# Substitutions in a minibinder against a bacterial GNAT protein

The target was a bacterial acetyltransferase (GNAT) domain-containing protein.

Target sequence: MTVFQTQQYRESYAQVFGRGKRFHSVDVPGAQVWLQSRGIGAKRLEFWGQGIADCGGALIETPEAAPALWQEIERLAQNGQGTHLTQIEATSPLIFCGNEAGWTVSDAETCPVLTFPDTFDEYVKSLGKNMREQIKRYPKRLEKQFKVEYELAQTEAQLEVALSDLFRLHGKRWRARGQTGVLGLPSRQKFHRLVCQKFLEADFLRLWTLRCDGQAACVLLSYFWGGRYWFFIGGFEPDLMRWSVGTCLFARVFQHAIEEGASEFDFLRGAEEYKYRFGAVNRDYKTLSHFSPTPRGHLLRRRVALENAFIARLHEKFGAN

Starting binder sequence: MTITPTDLDELFRDAYYKAKEGKITKEQAEQKMEDINKKYHEPGIAPFVDFFFEDYVKDLFKN

Predicted complex (target, then binder):
Amino acid sequence: MTVFQTQQYRESYAQVFGRGKRFHSVDVPGAQVWLQSRGIGAKRLEFWGQGIADCGGALIETPEAAPALWQEIERLAQNGQGTHLTQIEATSPLIFCGNEAGWTVSDAETCPVLTFPDTFDEYVKSLGKNMREQIKRYPKRLEKQFKVEYELAQTEAQLEVALSDLFRLHGKRWRARGQTGVLGLPSRQKFHRLVCQKFLEADFLRLWTLRCDGQAACVLLSYFWGGRYWFFIGGFEPDLMRWSVGTCLFARVFQHAIEEGASEFDFLRGAEEYKYRFGAVNRDYKTLSHFSPTPRGHLLRRRVALENAFIARLHEKFGAN
Amino acid sequence: MTITPTDLDELFRDAYYKAKEGKITKEQAEQKMEDINKKYHEPGIAPFVDFFFEDYVKDLFKN
């Protein structure tokens, strides 16, 4: 189970994107999953929040609870033309259940994951020589040139400022590439603001800003849940990128994460090289699919395949976050 | 390449359900869907515009 299956995330999704969708909370002894049904012509079953949430999955306390949960998934799947459950950790008992049921198991996007040692000093020592030196030197160099401030949003007012900066900086990056970006639509911004508000209240929000002479140079939006960090998205000021402001802010975020007892930092989807320079290692994900053998089921399968290819190409060309 | 298939679905769904809820007429919703078609019908994303336009318009005028 990931941060994307939390009640706060699910409620925010339903509030913004729930019109015309049917939501299912499936509870069996020792396991839970949250699903949605959507579609006009060909109805499909998905994870609750799928298409917006970076990861799917279920809460499975022990593997022995998975068969009963799977039986309910199959019962719900019979009400439509297909089921497409995306971005499940490859070790999830759901993958085993789906495979045994004859559903198609396919590869999903890997996520680079950084496993933390007990202290920040141990983390820095674990890095390659170049990154270790950069983490030590670049913050000091930046402080010689600018008045540097590192801010963690702790109030609603601070959240609004940091989100406004994030939306602006992220928009600059995507517009420079001829794209709107995932935060470009008003409904997307409304959704992420609502998530951040609920996560601030729950102490799951880790929204960091690096300022240089009062200017937001870098903003990183992460979630802290279940002892793990989840890096959703960042914004960078193009004029200040030559100062490695991203490296400076990531190093501060990692230090804070380790100090509050985080076991890992998940970069989510996207195999950008900088993530591996920080010491991340790929975590494998899978997708479960099953489509009705009817004309509508075959049509839905083709549409889903095109959707997946489009998204994969978009992420390869422009990055996921 | 400005939006995803998920975003397109949300745009068409908004127009469709506004009509189903009586907030606009079916003809007004169809016009909104035609405007979405014109705005986003670009290489790469056009097949998804066609899929959603066909599904939502056809169902909107079904009894």

All structures and binding outcomes here were predicted by computation, not measured.

## 1. D7W

In the starting design, D7 on the binder's first helix lay against target L185 and formed a salt bridge with target R188. With D7W, the model judged binding far less likely, and the starting design remained the current lead. The candidate could not be placed reliably on the target. Tryptophan probably cost the charge pairing and may have been too large for the site.

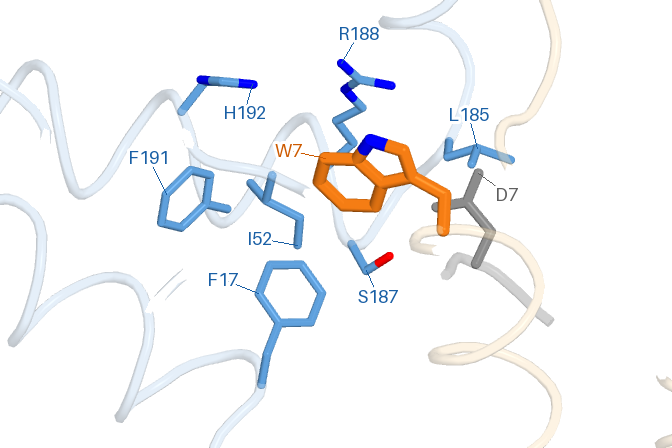
D7W near target L185, S187 and R188, with the old side chain gray, the new one orange and target residues blue. Dashes in these pictures mark polar contacts in a single prediction; the text goes by what most predictions agree on, which may be fewer bonds.

## 2. D7Y

D7Y put tyrosine in place of the same aspartate, beside target L185 and R188. This candidate was also far less likely to bind, by the model, and was dropped. Its position on the target was too uncertain to read contacts from. Both aromatic substitutions suggested a need for a small acidic residue, though neither separated size from charge.

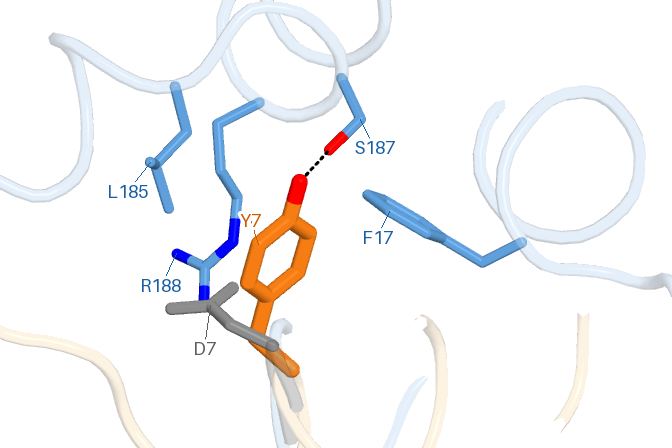
D7Y with target F17, L185, S187 and R188.

## 3. T2G

T2G removed a side chain from the binder's N-terminal loop, where threonine had only grazed target Q179. Predicted binding became more likely, and the candidate became the current lead. G2 sat lightly against target W174, T180, G181 and V182, while the backbones of binder M1 and I3 gained hydrogen bonds to target H170 and T180, respectively. Removing threonine may have let the terminus settle closer. Binder K18 also came near the like-charged target R19.

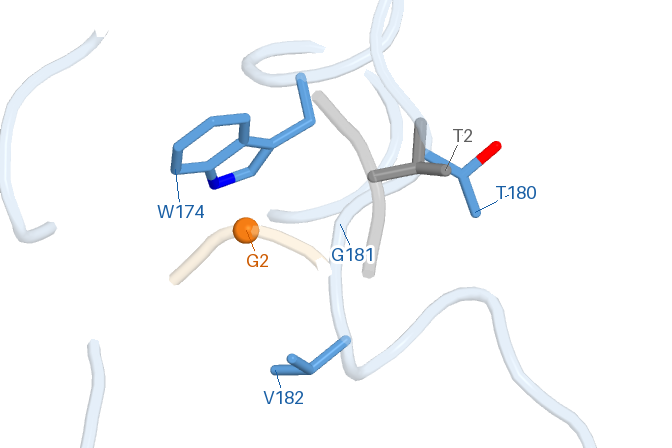
T2G near target W174, T180, G181 and V182, with the old binder laid onto the new pose.

## 4. K18D and D55L

K18D reversed the charge next to target R19, and D55L replaced a third-helix aspartate that had paired with target R303. Together they made binding more likely in the model, and both were carried forward. D18 formed a salt bridge with target R19, and L55 rested on target I40. Turning repulsion into attraction plausibly helped, as might the new hydrophobic contact, but neither substitution was tested alone.

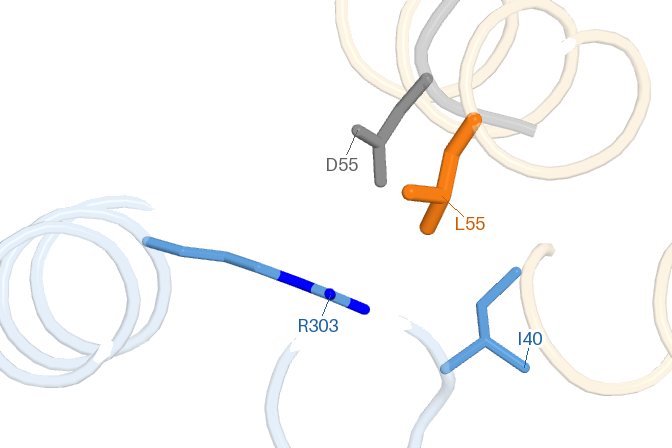
D55L with target I40 and R303.

## 5. G2I and R13T

This candidate combined G2I with R13T. Binder G2 had brushed target W174, T180, V182 and L314; binder R13 had hydrogen-bonded to the backbone of target R19 and G20 while lying against the positively charged target K21. The modelled likelihood of binding hardly moved, so the current lead stayed. I2 reached target L314 and F318, and T13 met target R19. Added hydrophobic contact may have offset the lost hydrogen bonds, or both changes may have mattered little.

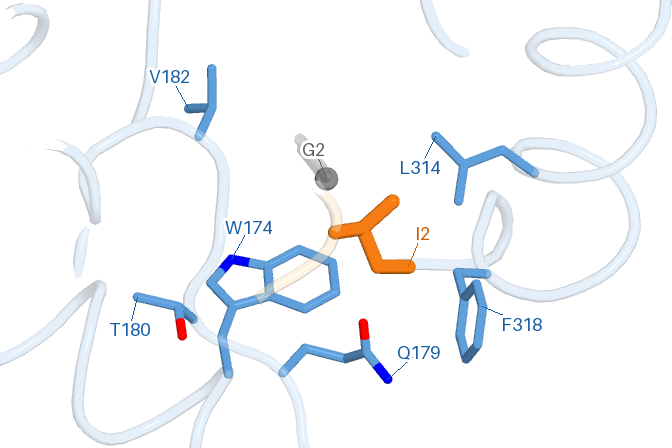
G2I among target W174, T180, L314 and F318.

## 6. K23Y

Binder K23, in a loop, held its positive charge near target R19, and K23Y removed that charge. By the model, the candidate was about as likely to bind as the current lead, and it was not kept. Y23 made only glancing contact with the arginine, suggesting that neither repulsion nor packing counted for much at this position.

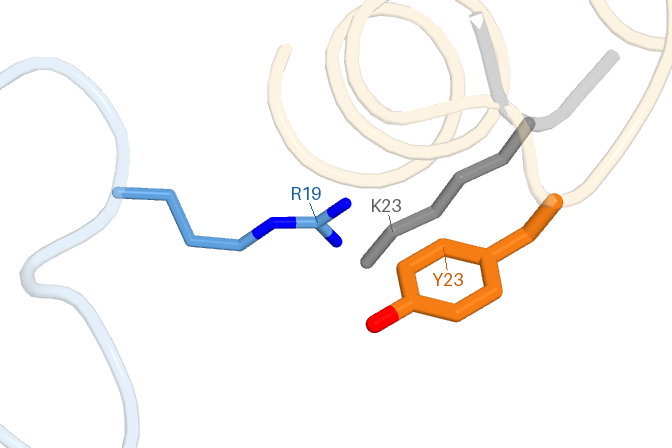
K23Y beside target R19.

## 7. Y16M

Y16M exchanged a first-helix tyrosine, in marginal contact with target I40, for flexible methionine. The prediction for binding was essentially unchanged, and tyrosine stayed. M16 fitted more closely against target I40, and binder Y40 gained contact with target T180, but this extra packing brought no evident advantage.

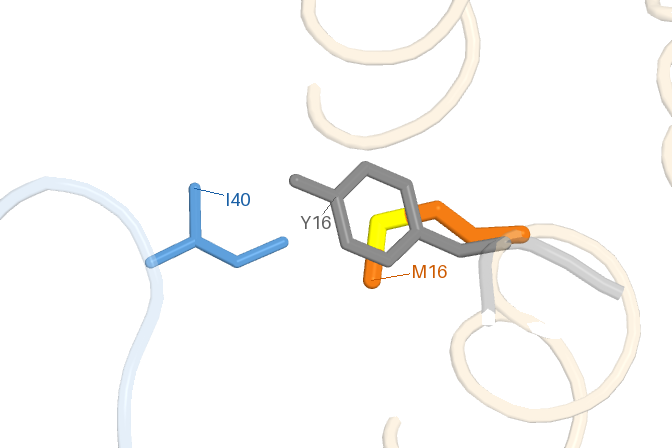
Y16M beside target I40.

## 8. E10L and G44W

E10L replaced a glutamate that lay against target F17 and paired with target K21, while G44W enlarged a loop residue that skimmed target F310. The model found the candidate less likely to bind, and it was set aside. L10 contacted target F17 and I52, and W44 contacted target Q179, F310 and L314. The lost salt bridge may have outweighed these gains, although replacing glycine could also have strained the loop.

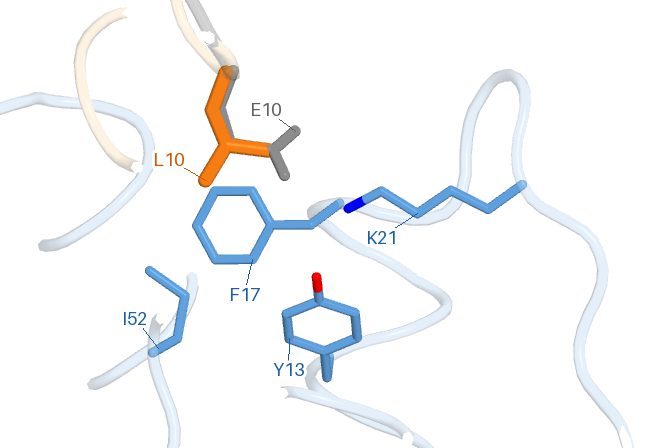
E10L with target Y13, F17, K21 and I52.

## 9. G2V and T4I

G2V and T4I both altered the binder's N-terminal loop, where G2 lightly met target W174, T180, V182 and L314, and T4 leaned on target I311. Binding was predicted to be less likely, and neither was retained. V2 contacted target Q179 and L314, but I4 made only faint contacts, and binder M1 lost its hydrogen bond to target H170. Binder I3 and T6 also lost contacts, so the pair probably unseated the terminus. Their separate effects remained unknown.

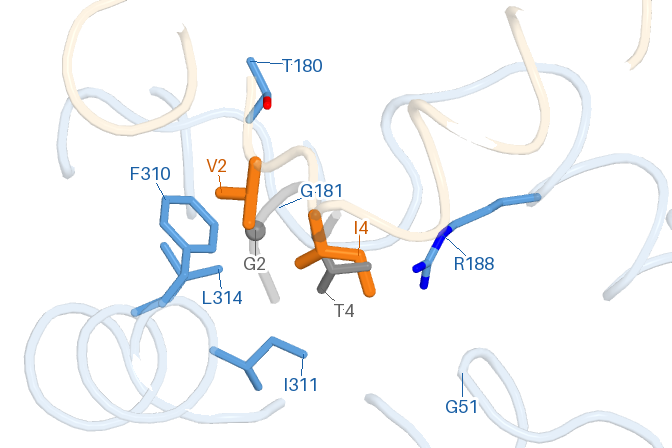
G2V and T4I near target T180, R188, I311 and L314.

## 10. G2I and D14E

Here G2I, at the glycine loosely touching target W174 and its neighbours, was paired with D14E. Binder D14 had held target R19 through a salt bridge and a backbone hydrogen bond. The candidate came out neither more nor less likely to bind in the model, leaving the current lead in place. I2 nestled against target W174, Q179, L314 and F318, whereas E14 scarcely reached target R19. A gain and a loss may have cancelled; in either case, glycine did not appear essential at position 2.

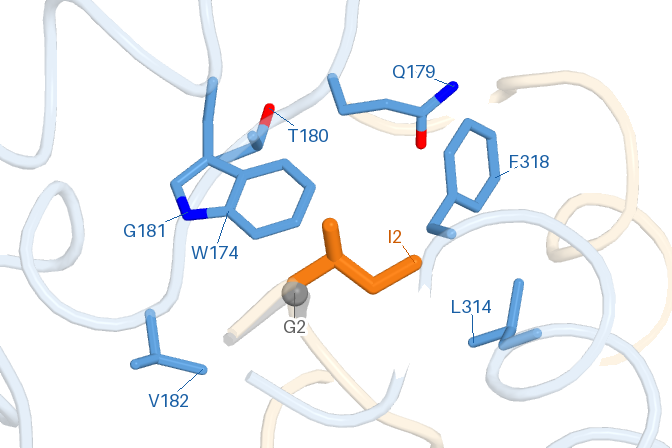
G2I among target W174, Q179, L314 and F318.

## 11. D14Y

D14Y alone replaced that aspartate and its salt bridge to target R19 with an aromatic ring. The computed chance of binding stayed about level, and the substitution was not adopted. Y14 lay along target R19, kept the backbone hydrogen bond to it, and added a hydrogen bond to the backbone of target V16. The charge was perhaps dispensable because binder D18 and E21 offered the arginine other acidic partners.

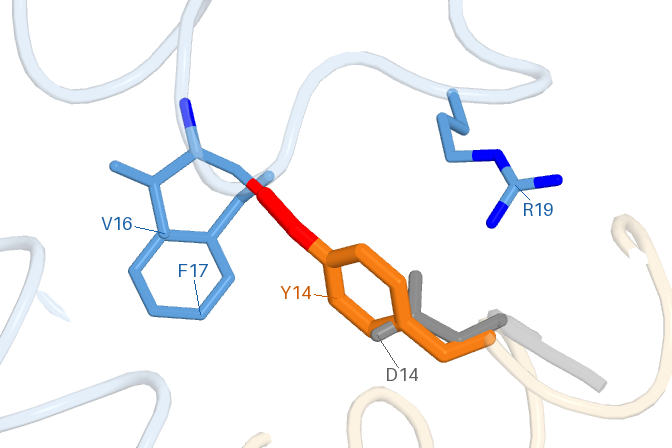
D14Y with target V16, F17 and R19.

## 12. Y56D

Binder Y56 on the third helix rested against target I40, and Y56D made it short and acidic. According to the model, binding became less likely, so tyrosine was kept. D56 still touched target I40 and gained a salt bridge with target R303, but binder Y17 and E42 lost hydrogen bonds to target R19 and T180, respectively. Aspartate was probably a poorer neighbour for isoleucine, and the distant losses suggested a shift of the whole binder.

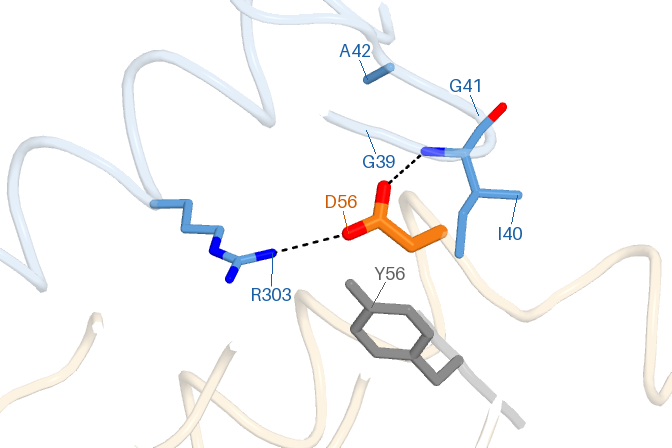
Y56D near target G39, I40 and R303, with the old binder laid onto the new pose.

## 13. F52L

F52L trimmed a third-helix phenylalanine that pressed against target R303. The model rated this candidate more likely to bind, and it became the current lead. L52 hardly met the arginine, but binder D9 gained a salt bridge to it. Binder E10 also paired with target R38, and binder P5 reached target I311, while a few other contacts lapsed. Removing the ring may have let the first helix seat better. The D9 bridge alone seemed insufficient, since it had also appeared in candidates 5 and 12.

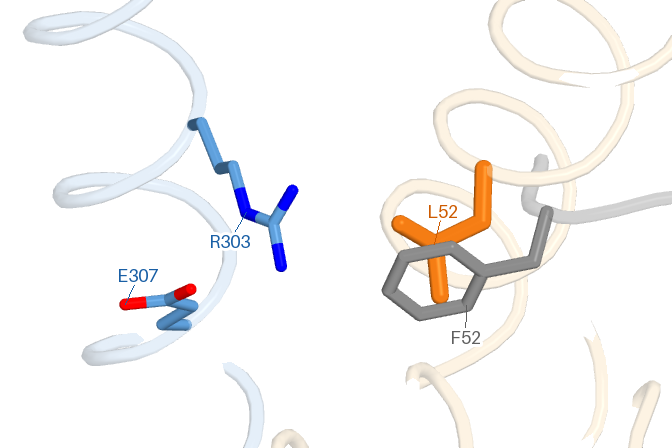
F52L with target R303 and E307.

## 14. E42K

E42K reversed the charge of a binder loop residue that formed a salt bridge with target K317. Binding remained about equally likely by the model, and the current lead was unchanged. K42 lost the pairing and only brushed target G178. The bridge probably contributed little, as is common for charge pairs exposed to water.

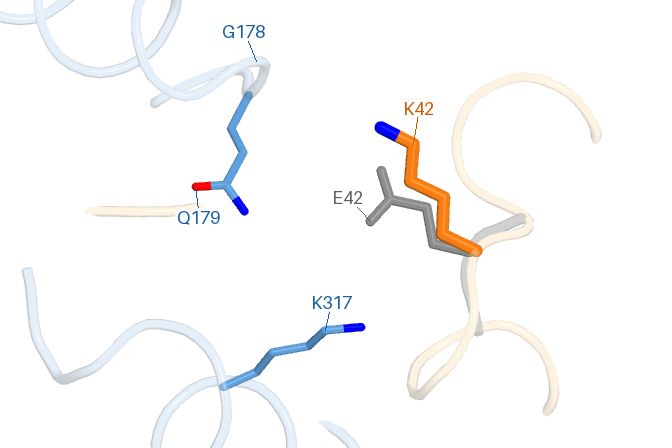
E42K with target G178, Q179 and K317.

## 15. E10R

Binder E10 now paired with both target K21 and R38 while touching target F17; E10R reversed its charge. The predicted likelihood of binding fell, and glutamate stayed. R10 kept contact with target F17 and hydrogen-bonded to target S187, but both salt bridges disappeared, as did backbone hydrogen bonds from binder M1 and Y17. The two basic target residues apparently favored an acid here, consistent with candidate 8.

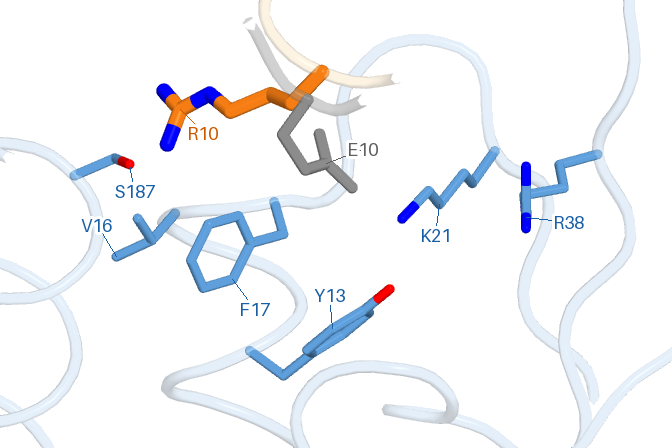
E10R among target F17, K21, R38 and S187.

## 16. Y17F

Y17F removed the hydroxyl from binder Y17, which lay over target R19 and G20 and hydrogen-bonded to that arginine through its backbone. The model saw no real difference in the likelihood of binding, and tyrosine was retained. Phenylalanine preserved all of these contacts, which suggested that the ring and backbone did the work.

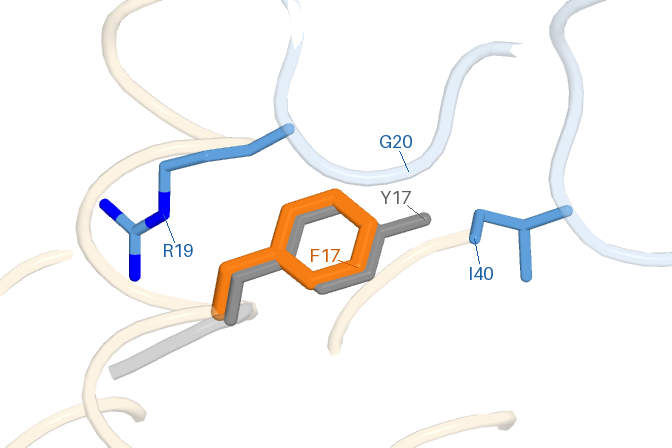
Y17F near target R19, G20 and I40.

## 17. Y17F and L52V

Y17F, at the ring covering target R19 and G20, was combined with L52V, at the leucine just within reach of target R303. This candidate was roughly as likely to bind as the current lead, by the model, and was not carried forward. Both new residues kept their predecessors' contacts. Elsewhere, binder F51 gained contact with target R302, and binder E10 lost its bridge to target R38. Position 52 seemed to accept either aliphatic side chain.

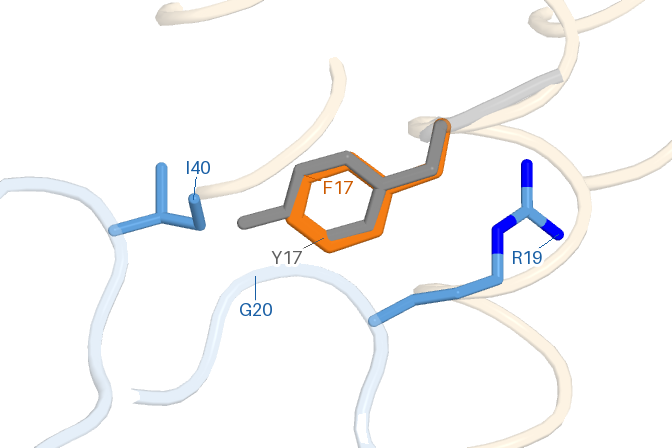
Y17F, from the candidate also carrying L52V, near target R19, G20 and I40.

## The final design

Candidate 13, carrying T2G, K18D, F52L and D55L, was the best overall. By the model, it was far more likely to bind than the starting design, and its interface was predicted with confidence.

Final binder sequence: MGITPTDLDELFRDAYYDAKEGKITKEQAEQKMEDINKKYHEPGIAPFVDFLFELYVKDLFKN

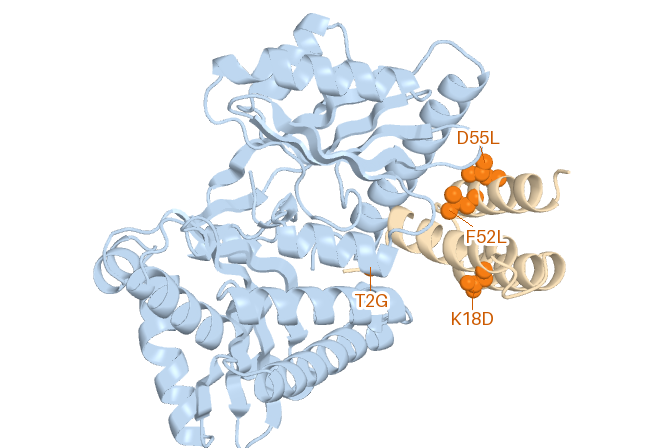
The whole final complex, with the target pale blue, the binder pale orange and side chains that differ from the start as orange spheres.

## What this target wants from a binder

The predictions favored an acidic first helix facing the target's basic residues: binder D7 at target R188, D9 at target R38 and R303, E10 at target K21 and R38, and D14, D18 and E21 around target R19. Support was strongest for D7 and E10, whereas position 14 tolerated tyrosine and position 17 accepted either tyrosine or phenylalanine.

Hydrophobic contacts completed the modelled interface. Binder P5, L8, I45, F48 and F51, none of them varied, covered the target's helical surface from L299 to R313, while binder Y16 and Y56 met target I40. The predictions also favored a modest aliphatic residue over phenylalanine at position 52, and an N-terminus able to make backbone hydrogen bonds, with glycine preferred to threonine at position 2.

The changes to avoid, by the model, were large aromatics at position 7, arginine at 10, aspartate at 56, and the pairs E10L with G44W and G2V with T4I. A new contact at the substituted residue was a poor guide by itself, and had to be weighed against what shifted across the rest of the interface.